# Tuning a minibinder against a RelE/ParE family toxin

The starting design was a 70-residue helical minibinder aimed at a type II toxin-antitoxin system RelE/ParE family toxin from Haliscomenobacteraceae. Nothing here was measured: every structure and outcome is a computed prediction.

Target sequence: MPTRHILITPAAQAGLTQARDYLNERRDGLGDEFINDFLDVVNPLLSFPDLYPPVRGKIRRGIVNRFRYIFTYIVQDDAIVIARVIHGRTNTEYY

Starting binder: SKEEKIELVKVNVKFGLKQIGEKKKGKDFEEAKKAIKRFEKKVLKKVKKGEFTNDDFKELLKAKVKFLLN

Folding the sequences together gives this model.
Amino acid sequence: MPTRHILITPAAQAGLTQARDYLNERRDGLGDEFINDFLDVVNPLLSFPDLYPPVRGKIRRGIVNRFRYIFTYIVQDDAIVIARVIHGRTNTEYY
Amino acid sequence: SKEEKIELVKVNVKFGLKQIGEKKKGKDFEEAKKAIKRFEKKVLKKVKKGEFTNDDFKELLKAKVKFLLN
Repeated sequence: MPTRHILITPAAQAGLTQARDYLNERRDGLGDEFINDFLDVVNPLLSFPDLYPPVRGKIRRGIVNRFRYIFTYIVQDDAIVIARVIHGRTNTEYY
Repeated sequence: SKEEKIELVKVNVKFGLKQIGEKKKGKDFEEAKKAIKRFEKKVLKKVKKGEFTNDDFKELLKAKVKFLLN
């Protein structure tokens, strides 16, 4: 059984940075709380890669509910690839 | 199993450092590597004692993300 790692693409890194920085500007430490919540939602994927529903083809979507962010991911043999991290108000055009 | 948890930790450290190394070079990379390897050592000790939890793994992932975003 292949052991998977979490791979966060440059696009997803940019989305996480934008979310963290935006939230920290709203309140000190809020961006850190977002990163914690994101990881709570992502961590189970290492055991249950198909946990969250598909939205198009192989692309699946998880929700960081408290902050109204979504992320998309793809399951590969050796990785969970986090492709995008987007605020919910902007996600309809792209996913 | 213990062996599966050890492999999970090692694989995520290996590829985490590879990804960090694509962004950081020289002194910045060496600082990130030192911090991540320290987390790995601590987490692997817990796995070997049978004390490993999902929270321990989350903290390792959090350290990785910290260096990827900074």

The binder's first helix lay along the target's N-terminal strand, where binder Asn12 and Gln19 hydrogen bonded to the backbone. Its third helix reached across two target helices, meeting Gln13, Leu16 and Arg20 on one and Asn36, Leu39, Asp40 and Leu46 on the other. Each mutant below carried substitutions in the best binder so far, called the template.

1. Glu7Leu/Lys58Arg/Lys62Gln replaced a hydrogen bond partner of target Thr3 and two lysines that met target Asn36 and Leu39. The complex with this mutant was predicted to be far weaker than with the template. Arg58 kept the salt bridge to target Asp40 but let go of Asn36, and Leu7 could not hydrogen bond to target Thr3. Either loss may have mattered.

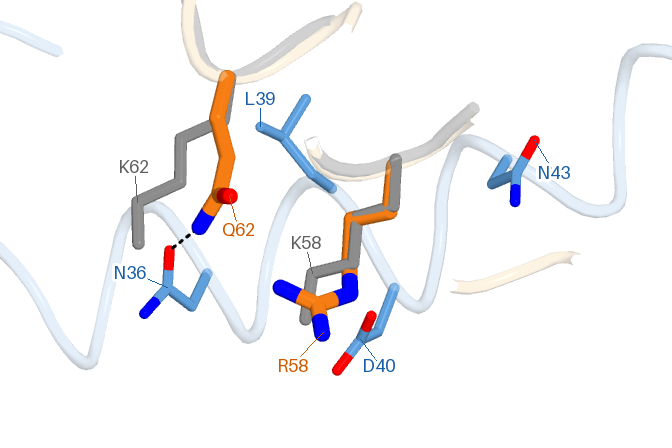
Lys58Arg and Lys62Gln near target Asn36, Leu39 and Asp40, with old side chains gray, new ones orange and target residues blue. Dashes in these pictures mark polar contacts in a single prediction; the description keeps to bonds found in a majority of the models.

2. Lys14Arg/Phe15Ala/Val65Leu changed a lysine outside the interface, a ring resting on target His5, and a valine that grazed target Ile8, Ile35 and Leu39. These substitutions tightened the modelled hold on the target, and the mutant became the template. Ala15 still touched target His5, while Leu65 nestled against target Ile8, Phe38 and Leu39. The longer side chain plausibly filled that hydrophobic patch better, though it was not tested alone.

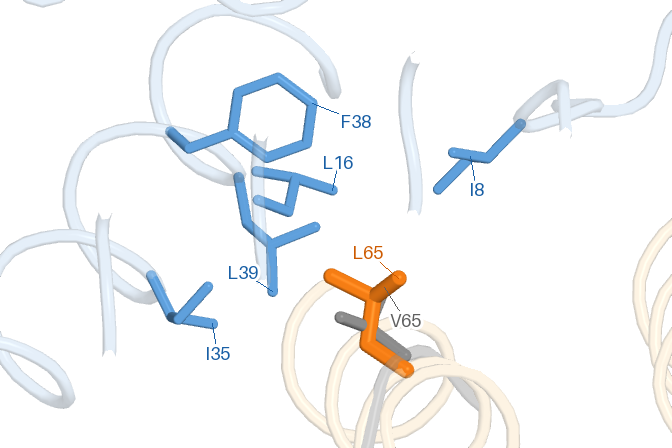
Val65Leu among target Ile8, Phe38 and Leu39.

3. Val11Phe/Leu65Met/Leu68Asp altered the residues on target His5, the hydrophobic patch and target Gln13, respectively. The combination was predicted to strongly disfavor complex formation. No reliable pose emerged, so contacts could not explain the result.

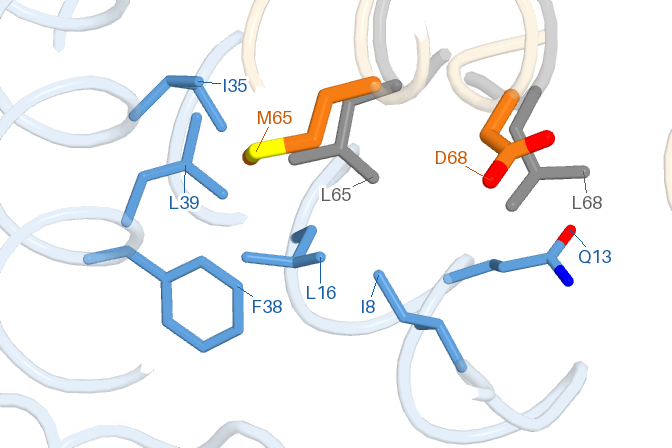
Leu65Met and Leu68Asp overlaid on the template's pose, near target Ile8, Gln13 and Phe38.

4. Val11Ser/Leu61Tyr/Asn70Ser changed the valine on target His5, a leucine against target Ile6 and Leu39, and the hydrogen bond partner of target Arg20. With these included, the binder was expected to fall far short of the template. Ser11 and Tyr61 made new hydrogen bonds, but Ser70 lost target Arg20 and Leu65 left target Phe38. The bulky tyrosine may have disturbed the neighboring packing.

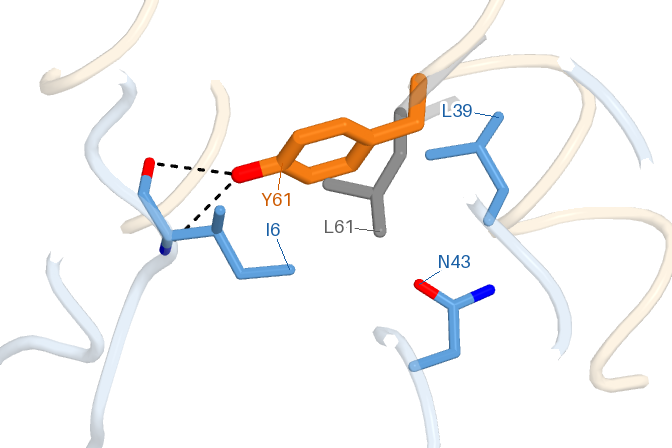
Leu61Tyr beside target Ile6, Leu39 and Asn43.

5. Val11Ile/Gln19Ile/Gly21Ala involved the His5 contact again, a glutamine bonded to the backbone of target Ile8, and a glycine outside the interface. By the model's reckoning, this was a much weaker binder, with no dependable pose. Isoleucine cannot make glutamine's side-chain hydrogen bond, which offered one possible reason.

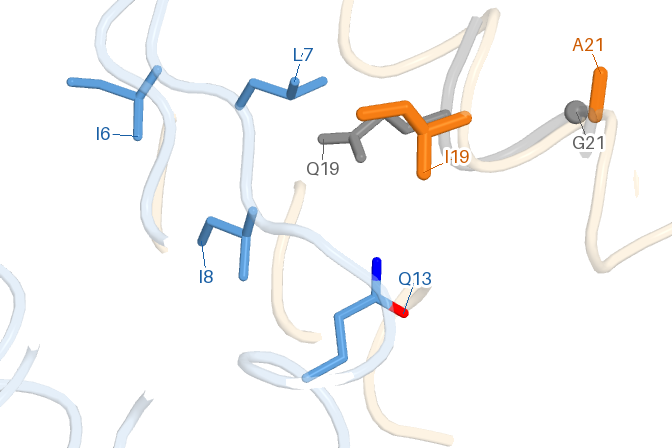
Gln19Ile and Gly21Ala, with target Leu7, Ile8 and Gln13.

6. Lys62Thr/Leu65Met/Leu68Ser replaced a lysine bonded to target Asn36, the leucine in the patch, and the leucine on target Gln13. Here, predicted binding got much worse. Thr62 and Ser68 hardly reached their partners, Met65 traded target Leu39 for Leu16, and binder Leu61 and Lys64 lost target Ile6. Shortening two side chains probably left the third helix poorly seated.

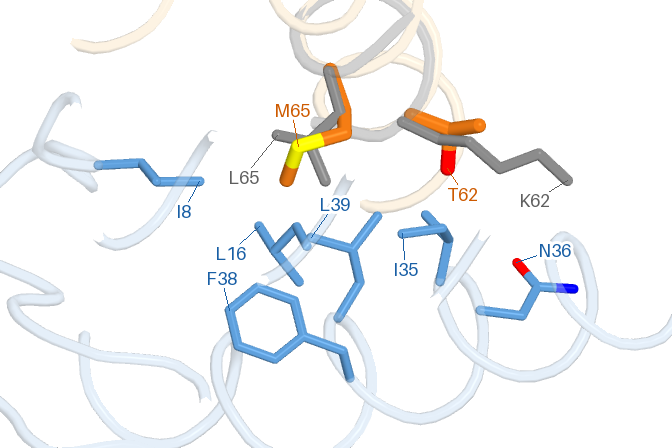
Leu65Met and Lys62Thr near target Ile8, Leu16, Asn36 and Leu39.

7. Glu7Asp/Val11Leu/Lys62Ala changed residues touching target Thr3, His5 and Asn36, respectively. The modelled complex was less tight than the template's. Leu11 spread across target Thr3, Arg4 and His5, but Asp7 only brushed Thr3 and Ala62 gave up the bond to Asn36. The added packing apparently did not make up for the lost reach.

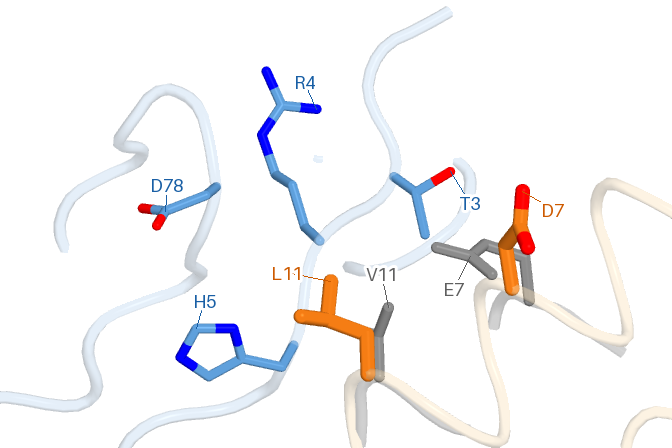
Val11Leu and Glu7Asp by target Thr3, Arg4 and His5.

8. Val11Ile/Ala15Gly/Leu69Met altered two neighbors of target His5 and a leucine lying on target Gln13 and Leu16. This left the predicted hold looser. Gly15 scarcely touched target His5, and Met69 left target Gln13 for Thr17, Arg20 and Ile35, keeping Leu16. Glycine may also have destabilized the helix. Since Ile11 allowed a pose here, it was unlikely to explain mutant 5 by itself.

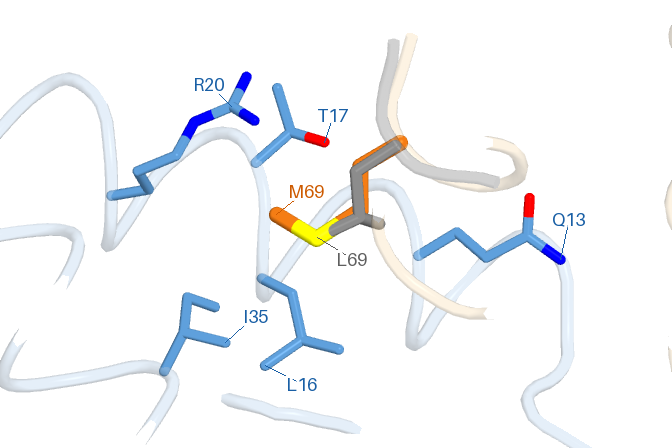
Leu69Met near target Gln13, Leu16, Thr17, Arg20 and Ile35.

9. Glu7Asp/Lys58His/Leu68Val changed the glutamate on target Thr3, the lysine paired with target Asp40, and the leucine on target Gln13. In the model, this heavily disfavored complex formation. His58 hydrogen bonded to target Asp40 but made no salt bridge, and Leu61 slipped off target Ile6. A mostly neutral histidine was probably a poor stand-in for lysine's charge.

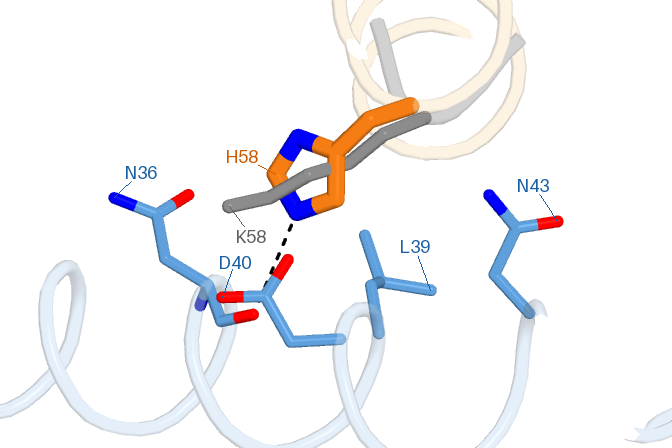
Lys58His facing target Asn36, Leu39 and Asp40.

10. Leu61Asp/Leu65Met/Leu69Asp replaced three leucines that together covered target Ile6, Ile8, Leu16, Phe38 and Leu39. A binder carrying these was expected to underperform the template by a wide margin. It docked differently, with Asp61 and Met65 on target His5. Burying two carboxylates against a hydrophobic surface would be costly, which likely drove the move.

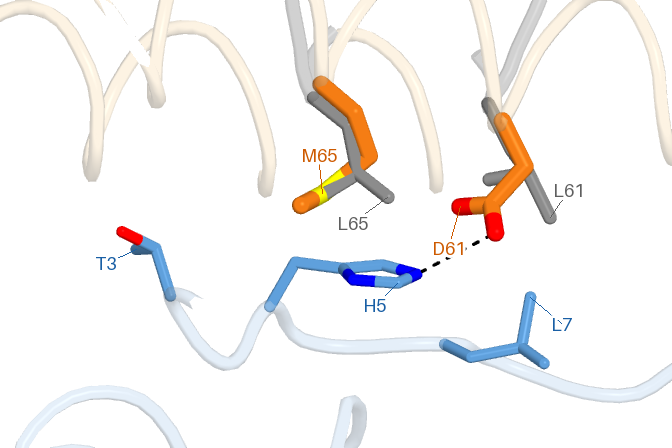
Leu65Met and Leu61Asp near target Thr3, His5 and Leu7, with the template overlaid on the mutant's pose.

11. Val11Ser/Asn54Ser/Phe57Ile changed the valine on target His5, an asparagine whose backbone bonded to target Asn43, and a ring on target Leu46. The model rated this a stronger binder, and it became the template. Ser11 hydrogen bonded to target His5, Ser54 kept the backbone bond, and Ile57 only skimmed target Leu46. A small polar partner may suit the histidine, but Ser11 also appeared in mutant 4, so its effect could not be separated from its companions'.

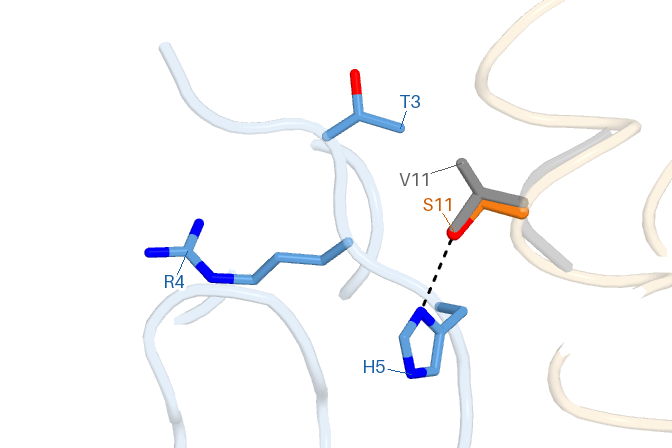
Val11Ser beside target Thr3, Arg4 and His5.

12. Leu8Tyr/Lys58Arg/Leu65Phe altered a leucine between target Thr3 and Leu46, the partner of target Asp40, and the leucine in the patch. For this trio, computed binding got far worse. Phe65 kept its predecessor's partners and Arg58 the salt bridge, but Tyr8 left target Leu46 for Pro2, and Asn12 lost target Arg4 and His5. The larger side chains may have levered the first helix away from the strand.

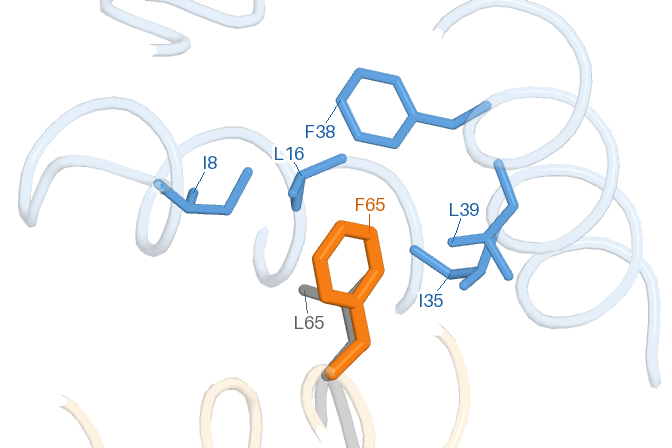
Leu65Phe among target Ile8, Phe38 and Leu39.

13. Glu7Lys/Leu68Asn/Leu69Phe changed the contact with target Thr3 and two leucines near target Gln13. The resulting complex was predicted to be much weaker than the template's. The pose shifted, with Phe69 reaching target Thr17 and Ile35 while Lys23 lost target Gln13 and Leu65 lost target Phe38. As with methionine, a bigger residue at 69 seemed to find new partners at the expense of Leu65's packing.

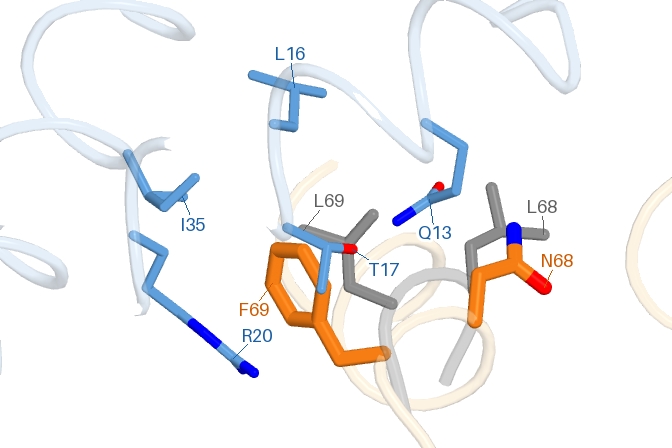
Leu69Phe and Leu68Asn near target Gln13, Leu16, Thr17 and Ile35.

14. Leu8Ile/Ser54Thr/Leu65Tyr changed the residues at target Thr3 and Leu46, at target Asn43, and in the patch. These loosened the modelled hold considerably. Ile8 no longer reached target Leu46, and Tyr65 missed target Phe38. A large ring with a hydroxyl group was probably ill suited to this nonpolar spot.

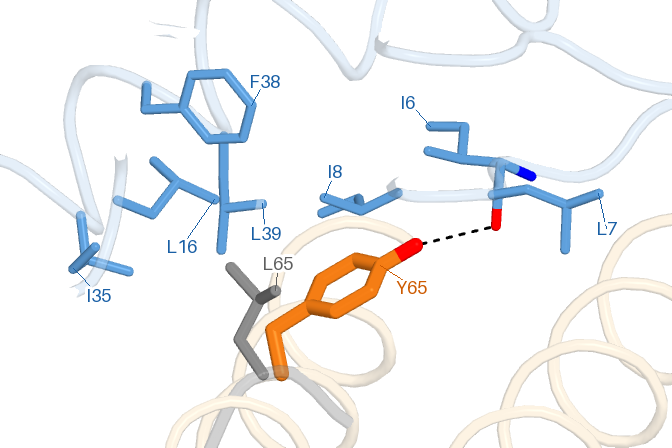
Leu65Tyr among target Ile8, Phe38 and Leu39.

15. Glu3Lys/Val13Ala/Lys64Ile replaced two residues outside the interface and a lysine bonded to the backbone of target Ile6. The set was predicted to favor complex formation, and the mutant became the template. None of the new side chains touched the target steadily, although Lys62 gained a salt bridge to target Asp32. The benefit may have been indirect, as the contacts did not fully explain it.

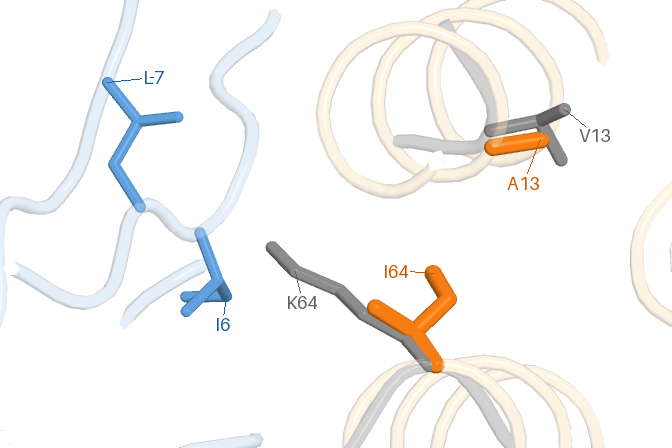
Lys64Ile and Val13Ala, with target Ile6 and Leu7.

16. Asn12Glu/Leu61Val/Leu68Ile changed the asparagine bonded to the backbone of target Arg4 and Ile6, plus the leucines on target Ile6 and Gln13. With these in place, the binder was expected to trail the template. Glu12 kept only the bond to target Ile6, and Val61 barely reached that residue. An amide both donates and accepts hydrogen bonds, which likely suits a strand's edge better than a carboxylate does.

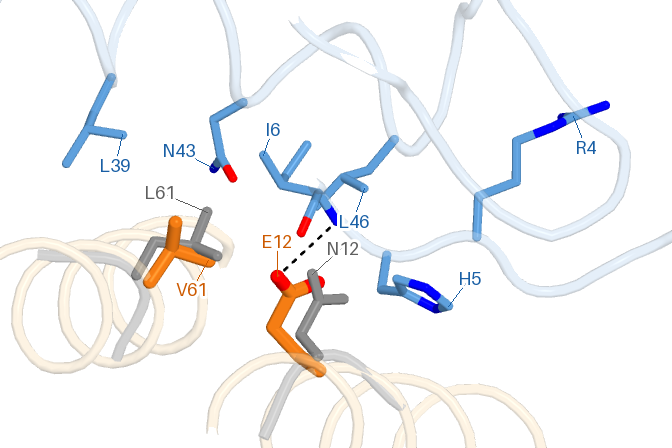
Asn12Glu and Leu61Val near target Arg4, His5, Ile6 and Leu39.

17. Gly21Ala/Ile36Val/Arg38Lys altered three residues with no steady target contact. By the model's reckoning, it was about as good a binder as the template, which was retained. The new residues also stayed clear of the target. Ala21 being tolerated here pointed further toward Gln19Ile as the trouble in mutant 5.

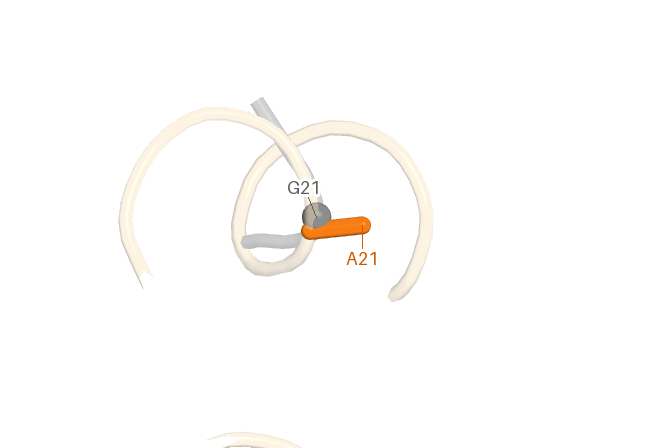
Gly21Ala, with no target residue close enough to draw.

The best design was mutant 15, which also carried the substitutions of mutants 2 and 11. It had a confidently modelled interface and was predicted to bind far better than the starting design.

Final binder: SKKEKIELVKSNARAGLKQIGEKKKGKDFEEAKKAIKRFEKKVLKKVKKGEFTSDDIKELLKAILKFLLN

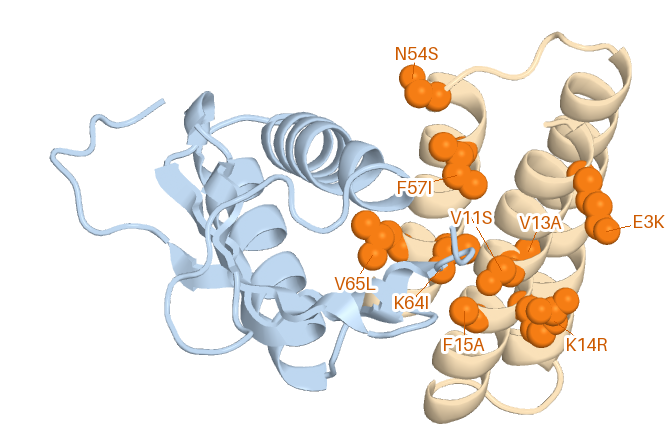
The final complex, with the target pale blue, the binder pale orange and side chains that differ from the start as orange spheres.

Because substitutions came in threes, the preferences at individual positions remain inferences. The predictions favor leucines at binder positions 61, 65 and 69, covering target Ile6, Ile8, Leu16, Phe38 and Leu39, with two more at 8 and 68 against target Leu46 and Gln13. Along the target's strand, they favor the amides of Asn12 and Gln19 for backbone hydrogen bonds, and small residues, Ser11 and Ala15, beside target His5. Around the edges, they favor long polar side chains: binder Lys58 for target Asp40, Lys62 for Asp32 and Asn36, Lys23 for Gln13, and Asn70 for Arg20. They argue against aromatic rings or acids in place of those leucines, against shortening the interface lysines, and against giving up the amides that grip the target's backbone.